Substitutions in a nanobody directed at an HTH arsR-type domain-containing protein

The target was an HTH arsR-type domain-containing protein from Halobacteria, possibly a single domain of it, with the sequence: MDAVGDDELLALLEDEYARAIIAELTTGPMSVSELCTACEMSDPTAYRRLDRLVAADLVAERQAVDPDGHHYKRYVATVEDVTVTFVDGTYDIAVTRSSQDPADRFTDLFEGLS

The starting binder was a nanobody of 116 residues: QVQLVESGGGLVQPRGSLRLSCAASGFVSSILFMSWYRQAPGKEREMVSTIRIKDNRTNYSDSVKGRFTISRDNAKNTVYLHMNSLKPEDTAVYYCNAWGPTGDPWGQGTQVTVSS

Predicted starting complex, target first:
């Protein structure tokens, strides 16, 4: 039904690496390097999940430059709650996201504009 | 744009205290998180503490829990790091960072040196 279907949302939530990434990102924005250290995972493992989490709008990304002039990306969790409701032989999934402006998140994802 | 200016660093004796300040200016209403990071010579920059602007929920690295407190003055758009029981390993340049939809600017940093 959605652009990112209920099956993909469930698959992400079942994935231990995806859950660990979301949990860490609730504490504040993190780079991939920080996530890999905190979650004890490899760069490819983290990037693969982050791509899916961003596509599902559970995590937002931003490119930036640190004080030393190095380019990097940081991520933050936008998801607050996921609710699964079972009705009449099927289920629905509802996602509650932070009060951030969704347009700014989409703009940042595509153009880096806000 | 958001600009950040840190202040309050200096030389302090072990077990001493310091308060760092980070004043935010510009489009401050877009800020979602404010953080303190630090970087000691030869080490990678590490998160010290973060505060979520919408509800003031705080987080701390394990190395500073119970000794440091992050707080905020909404009227002044200023975030503080209250550092107590300072140790030589707290010696670092401390950076303020903001994160929001419009960017994640860094301050210039302020030196904290804890000497015996």
């Amino acid at each position: 039904m959605d652009a990112v279907g209920d099956d993909e949302l469930l698959a992400l939530l079942e994935d231990e690496y995806a859950r660990a990434i979301i949990a860490e990102l609730t504490t504040g924005p993190m780079s991939v390097s920080e996530l890999c250290t905190a979650c004890e995972m490899s760069d490819p493992t983290a990037y693969r999940r982050l791509d899916r989490l961003v596509a599902a709008d559970l995590v937002a990304e931003r490119q930036a430059v640190d004080p030393d002039g190095h380019h990097y990306k940081r991520y933050v969790a936008t998801v607050e709650d996921v609710t699964v409701t079972f009705v009449d032989g099927t289920y629905d999934i509802a996602v509650t996201r932070s009060s951030q402006d969704p347009a700014d998140r989409f703009t940042d994802l595509f153009e880096g504009l806000s | 744009q958001v600009q950040l200016v840190e202040s309050g660093g200096g030389l302090v004796q072990p077990r001493g205290s310091l308060r760092l300040s980070c004043a935010a200016s510009g489009f401050v209403s877009s800020i979602l998180f404010m953080s303190w990071y630090r970087q000691a010579p030869g080490k990678e920059r590490e998160m010290v503490s973060t505060i979520r602007i919408k509800d003031n929920r705080t987080n701390y690295s394990d190395s500073v829990k119970g000794r440091f407190t992050i707080s905020r003055d909404n009227a002044k758009n200023t975030v503080y790091l209250h550092m107590n029981s300072l140790k030589p390993e707290d010696t670092a340049v401390y950076y303020c960072n903001a994160w929001g939809p419009t960017g994640d600017p860094w301050g210039q940093g302020t030196q904290v040196t804890v000497s015996s």

The site combined the target's strand residues Arg62, Tyr72, Arg74, Val76 and Glu80 with loops around Pro29 and Pro67. In the starting model, the binder's CDR3 loop made polar contacts with the two arginines and the tyrosine. Binder Phe33 and Trp99 lay against target Pro29 and Val76, while the framework met the Pro67 loop. Numbering is sequential along each chain and follows no antibody scheme.

Every structure and outcome here was computed, and none was measured. Each round started from the best design so far, called the parent.

Round 1 combined K54D in CDR2 with D104N in CDR3, and the variant ranked worse. In the parent, Lys54 formed a salt bridge with target Glu80, while Asp104 formed one with target Arg74 and hydrogen-bonded to Tyr72. The variant could not be placed with confidence. Facing one acid with another and removing an arginine's countercharge were both plausible costs, but their effects were not separated.

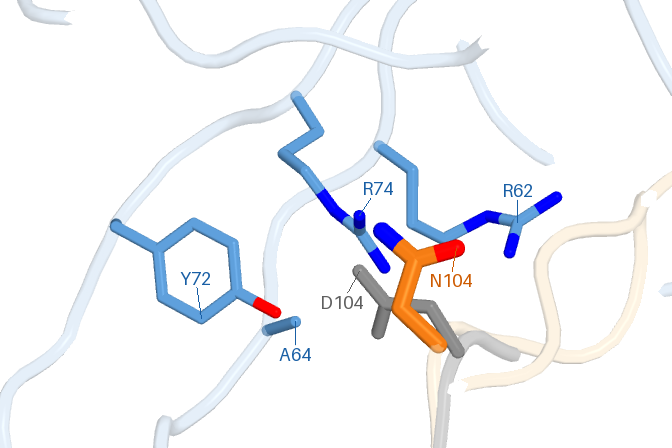
D104N laid onto the parent's pose, with the old side chain gray, the new one orange, and target Arg62, Ala64, Tyr72 and Arg74 blue. Dashes in these pictures mark polar contacts in a single prediction; a bond that most other predictions lack is treated as absent in the text.

Round 2 introduced N97G, W99A and G100W into CDR3, a set predicted to be damaging. Binder Asn97 had hydrogen-bonded to target Arg74, Trp99 had covered target Pro29, Arg62, Val76 and Gln100, and the Gly100 backbone had bonded to Arg62. No reliable pose emerged. The substitutions removed a polar group and a broad ring while adding bulk at a glycine, any of which could have hurt. The starting design remained the parent.

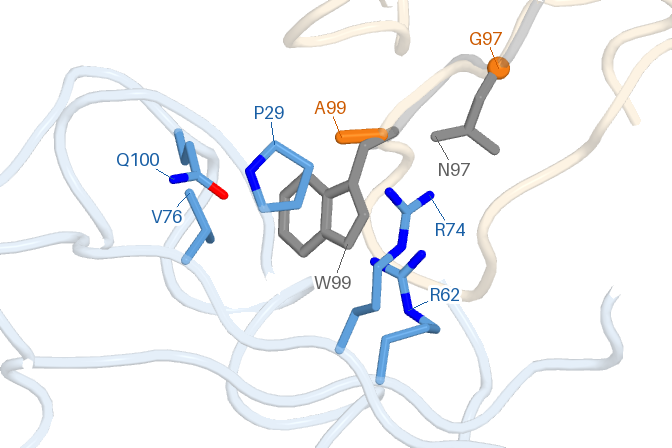
W99A and N97G laid onto the parent's pose, near target Pro29, Arg62, Arg74 and Val76.

Round 3 paired R57I in CDR2 with P101R in CDR3 and ranked better. Binder Arg57 had lacked a steady partner, and Ile57 only brushed target Thr27. Arg101 grazed target Arg62 and Pro102, without the backbone hydrogen bond that the proline had made to Arg62. Elsewhere, binder Phe33 gained packing against target Thr27, and binder Trp106 against Tyr72, suggesting a closer overall fit. Both substitutions were carried forward.

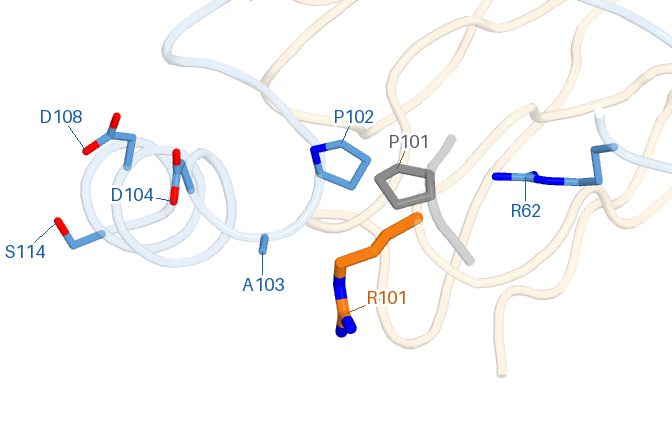
P101R with nearby target residues, including Arg62, Pro102 and Asp108.

In round 4, the CDR3 substitution G100S was predicted to be advantageous. Serine preserved the backbone hydrogen bond to target Arg62, and the gains appeared at other positions. Binder Arg101 and Asp104 formed salt bridges with target Asp108 and Arg62, respectively, and binder Phe27 reached target Gly112. Being less flexible than glycine, serine may have steadied a useful loop shape. Ser100 joined the parent.

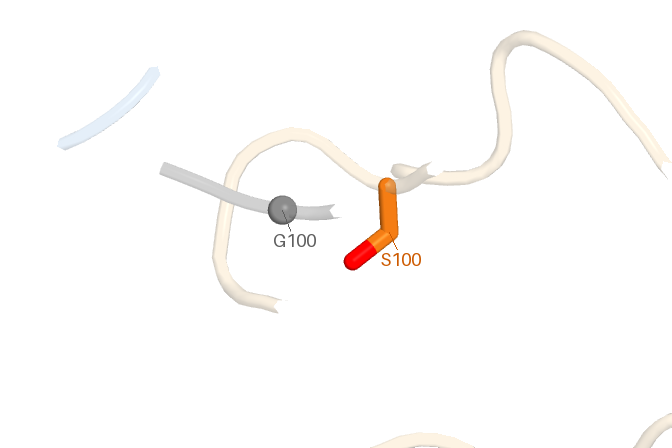
G100S, with no target residue close enough to be drawn.

Round 5 reversed a charge with R101D, which was predicted to be tolerated. The salt bridge to target Asp108 gave way to faint contact with target Arg62 and Gln100, and binder Phe27 left Gly112. Neither lost contact therefore seemed to matter much. With nothing gained, the parent kept Arg101.

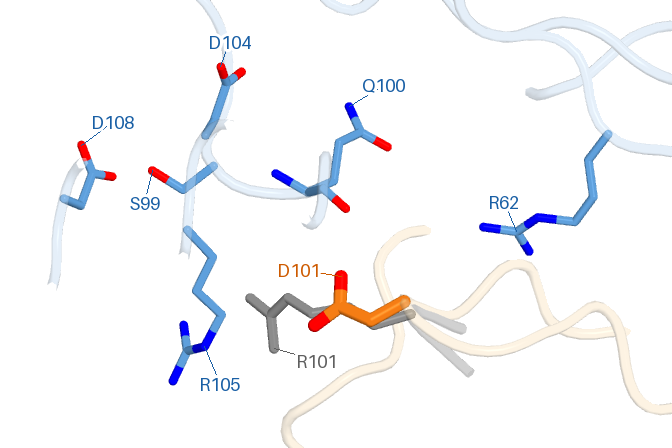
R101D among target residues including Arg62, Gln100, Arg105 and Asp108.

Round 6 tested S100Y, and the design ranked far worse. The backbone bond to target Arg62 survived, and binder Arg101 added another. However, the salt bridges from binder Asp104 to target Arg62 and from binder Arg45 to target Asp68 disappeared, as did the Phe27 contact. The large ring probably shifted the loop and the seating of the nanobody. Serine stayed.

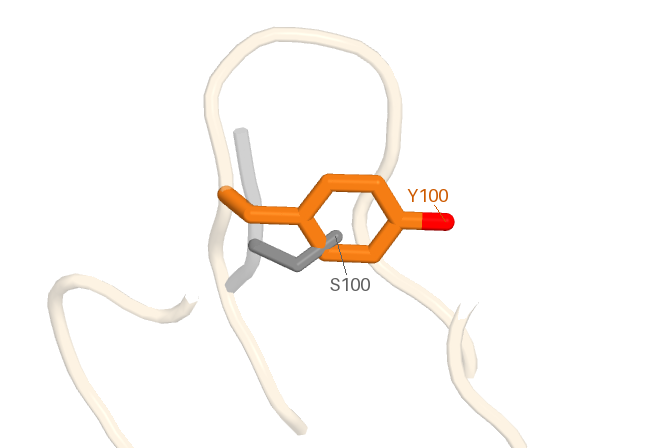
S100Y, with no target residue near enough to appear.

The substitution in round 7, T102D in CDR3, left the ranking essentially unchanged. Threonine had only skimmed target Asp108, and aspartate found no lasting partner. Binder Arg45 gained packing against target Asp66, while binder Phe27 lost Gly112. Position 102 appeared peripheral, and the substitution was not adopted in this round.

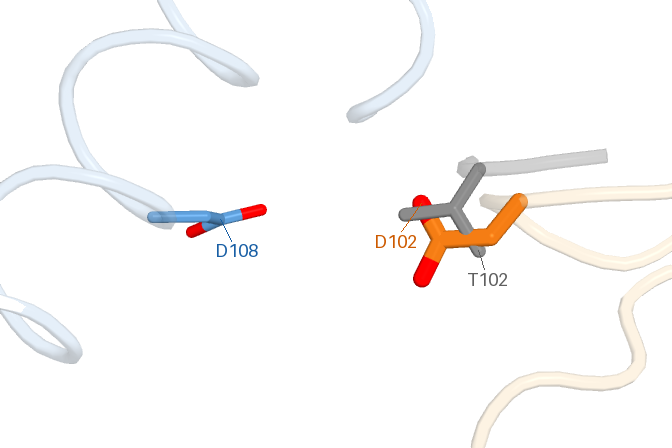
T102D beside target Asp108.

Round 8 joined L32R in CDR1 to N56G in CDR2 and ranked about level with the parent. Leucine's light contact with target Gln100 was exchanged for an arginine hydrogen bond to target Ser98, and the binder's Phe27 contact again lapsed. Neither residue at position 56 engaged the target steadily. The new bond brought no net benefit, perhaps because water competes for such groups, and the parent was retained.

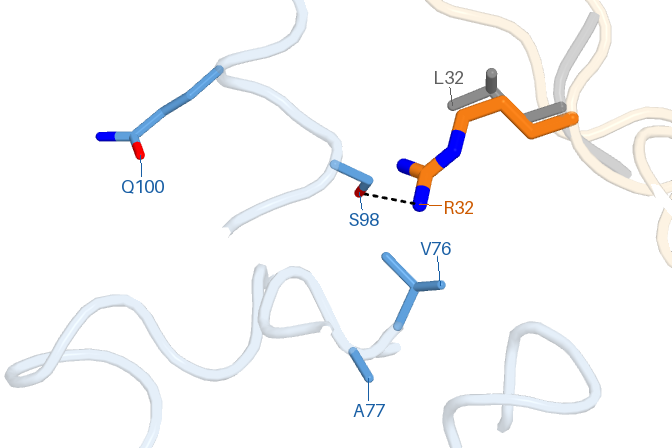
L32R near target Val76, Ala77, Ser98 and Gln100.

Round 9 brought together N56G, T102D and G103Y, and the combination ranked better. Binder Gly56 still had no steady contact, Asp102 lightly touched target Arg62, and Tyr103 kept the glycine's backbone bond to that arginine. Binder Arg101 traded its salt bridge with target Asp108 for a backbone bond to Arg62. Binder Arg45 and Asp104 gained packing against target Asp66 and Tyr72, respectively, while the Phe27 contact was lost.

The binder thus seemed to settle more closely onto the target's strands. Although N56G and T102D had appeared in neutral variants, G103Y was not tested alone, so the credit belonged to the set. All three passed into the new parent.

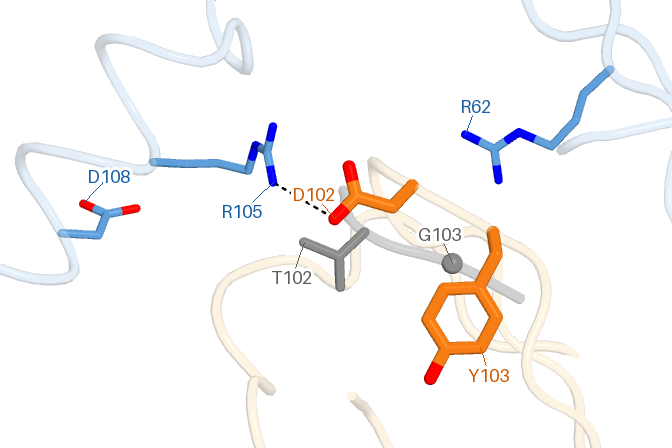
G103Y and T102D with target Arg62, Arg105 and Asp108.

Round 10 restored a starting residue with R101P and was predicted to be severely damaging. Proline kept a backbone bond to target Arg62 but lacked the arginine's packing against target Asp101. Binder Leu32 also lost its packing with target Gln100, as did binder Asp104 with Ala64 and Tyr72. Since aspartate had been tolerated here in an earlier parent, proline's constrained backbone was a likelier cause than the missing charge. Arg101 was kept.

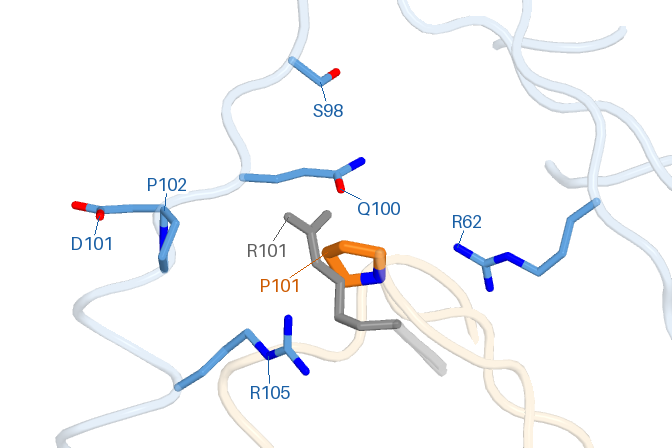
R101P near target Arg62, Gln100, Asp101 and Pro102.

In round 11, S30G in CDR1 together with R101Y ranked worse. Binder position 30 had no steady contact before or after. Tyr101 held the backbone bond to target Arg62 but not the packing against target Asp101. Binder Arg45 and Trp106 lost packing with target Asp66, and binder Asp104 with Tyr72. A stiff ring may have suited the loop poorly, though added flexibility in CDR1 could also have contributed. Both were discarded.

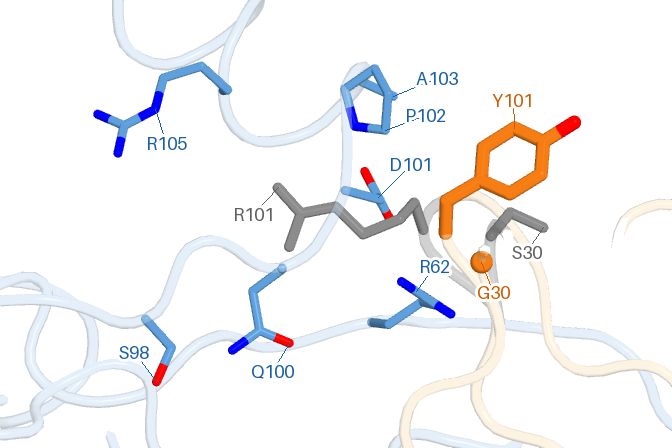
R101Y and S30G with target residues including Arg62, Gln100 and Asp101.

Round 12 made N97H and S100G, and the result ranked far worse. The parent's Asn97 hydrogen-bonded to target Arg74, and its Ser100 backbone to Arg62, whereas the variant had no trustworthy pose. Histidine may have fitted badly beside Arg74, and glycine reversed the advantageous substitution of round 4. Neither could be blamed alone, and neither was kept.

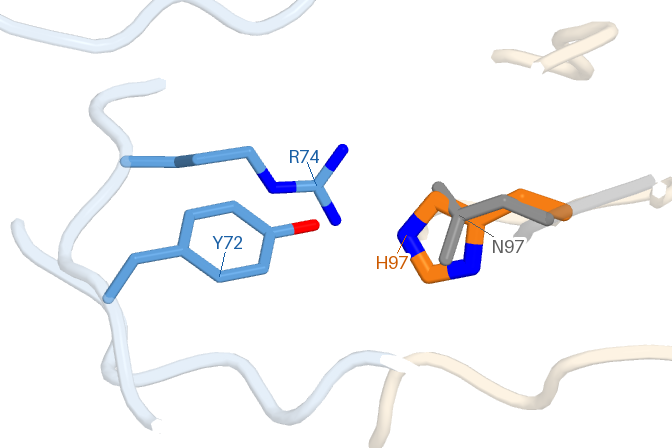
N97H next to target Tyr72 and Arg74.

W99R, the single substitution of round 13, was predicted to be highly damaging. The binder's tryptophan had rested against target Pro29, Arg62, Arg74 and Val76, and with arginine the complex could not be modelled confidently. The likely reason was that a flat, largely nonpolar ring had been replaced by a positive charge beside two target arginines. Trp99 remained.

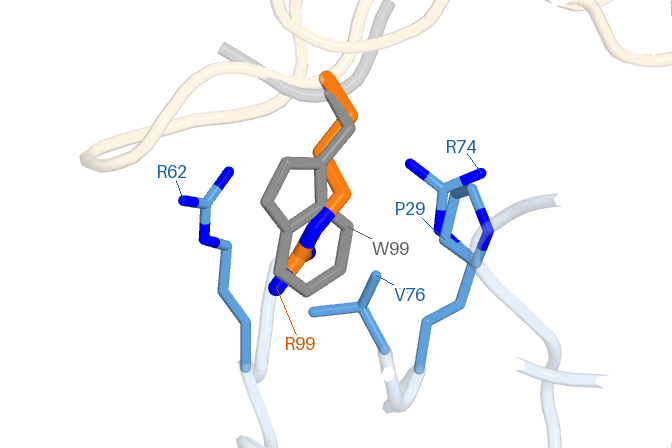
W99R laid onto the parent's pose, among target Pro29, Arg62, Arg74 and Val76.

Round 14 changed three consecutive CDR3 residues, S100Y, R101G and D102T, and ranked worse. Both backbone bonds to target Arg62 persisted, as did the slight contact from binder position 102. Only the packing against target Asp101 was lost, so the contacts explained little. The outcome agreed with tyrosine being unwelcome at position 100, although the penalty was smaller than in round 6. The parent stood.

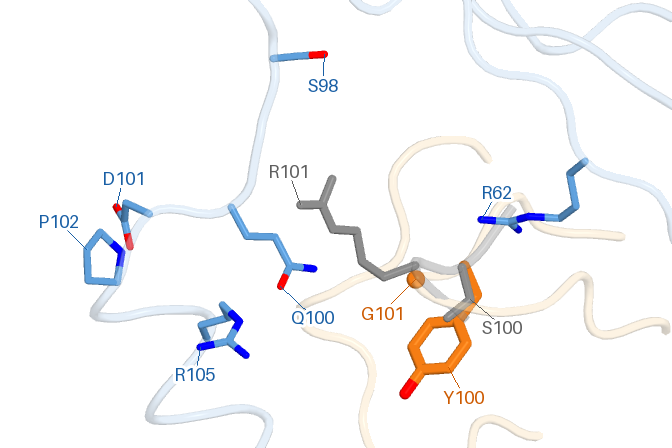
R101G and S100Y near target Arg62, Gln100, Asp101 and Arg105.

Round 15 tried F27H in CDR1, which was predicted to be tolerated. Neither ring made a steady target contact in this background, and the only loss was the packing of binder Leu32 against target Gln100. Position 27 appeared to contribute little, and the parent kept phenylalanine.

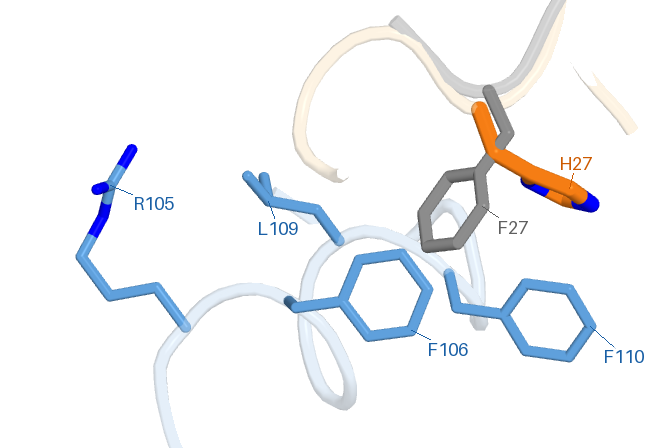
F27H with target Arg105, Phe106, Leu109 and Phe110.

Round 16 coupled F33P in CDR1 with D104E, and the pair ranked far worse. Binder Phe33 had covered target Thr27, Gly28, Pro29 and Val76. Binder Asp104 had bridged target Arg62 and Arg74, touched Ala64 and hydrogen-bonded to Tyr72. No dependable pose was found for the variant, which was set aside. Proline removed an aromatic surface, and glutamate, though equally charged, may have been too long for the polar network. Either could have caused the decline.

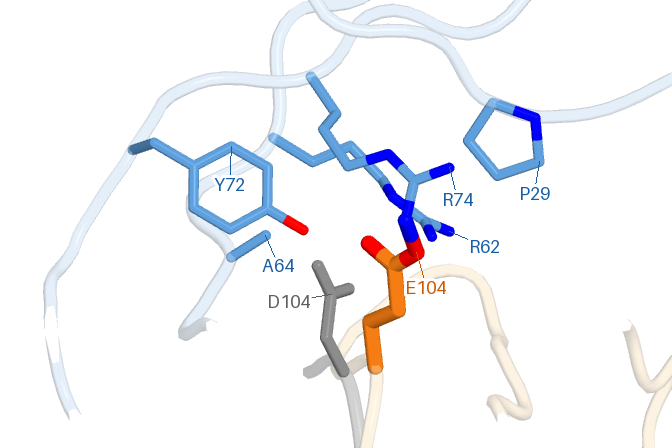
D104E among target Pro29, Arg62, Ala64, Tyr72 and Arg74.

In round 17, N59R in CDR2 ranked about the same as the parent. Asparagine had packed against and hydrogen-bonded to target Thr27. Arginine did both, and also bonded to the target backbone at Glu24, Gly28 and Pro29 and lay against Gly28 and Met30. The cost of ordering and desolvating a long, charged side chain may have offset these additions. Asn59 was retained.

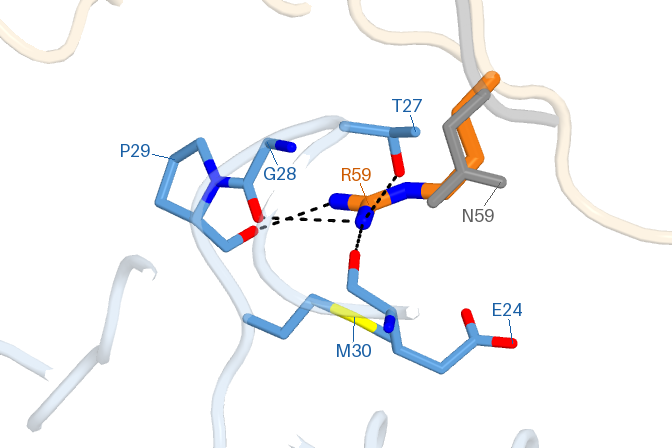
N59R with target Glu24, Thr27, Gly28, Pro29 and Met30.

The best design overall came from round 9 and ranked far better than the start, with a confidently predicted interface. It carried N56G, R57I, G100S, P101R, T102D and G103Y: QVQLVESGGGLVQPRGSLRLSCAASGFVSSILFMSWYRQAPGKEREMVSTIRIKDGITNYSDSVKGRFTISRDNAKNTVYLHMNSLKPEDTAVYYCNAWSRDYDPWGQGTQVTVSS

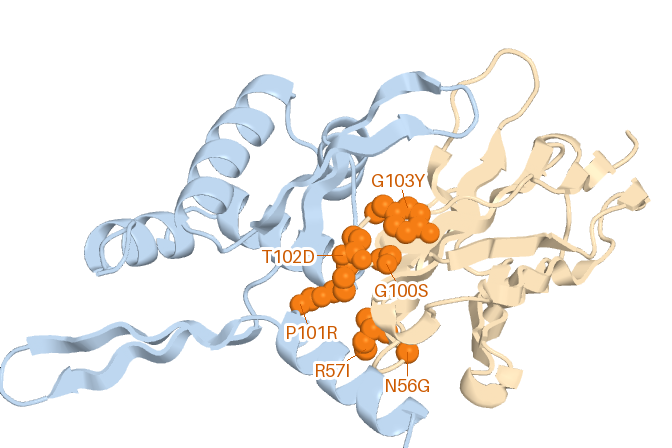
The whole final complex, with the target pale blue, the binder pale orange and the side chains that differ from the start as orange spheres.

Against this target, the predictions favored a binder organized around target Arg62 and Arg74 and the neighboring Pro29 and Val76. The clearest side-chain preferences were for the broad ring of binder Trp99 and for a small serine at position 100. The backbone of binder residues 100, 101 and 103 hydrogen-bonded to Arg62, so side chains there seemed to act mainly through loop shape. Binder Asp104 paired with both arginines, Asn97 bonded to Arg74, Phe33 supplied aromatic packing, and Lys54 met target Glu80. Keeping these four was favored, though each was changed only alongside other substitutions. Framework Tyr37, Arg45, Tyr95 and Trp106 extended the modelled interface but were never varied.

The predictions argued against arginine at binder position 99, tyrosine at 100 and proline at 101 and, less directly, against altering the charge or length of Asp104. Binder positions 27, 32, 56, 59 and 102 tolerated substitution, but extra hydrogen bonds from 32 and 59 brought no predicted advantage. The favored designs preserved the aromatic packing and held CDR3, with its aspartate, close against the two target arginines.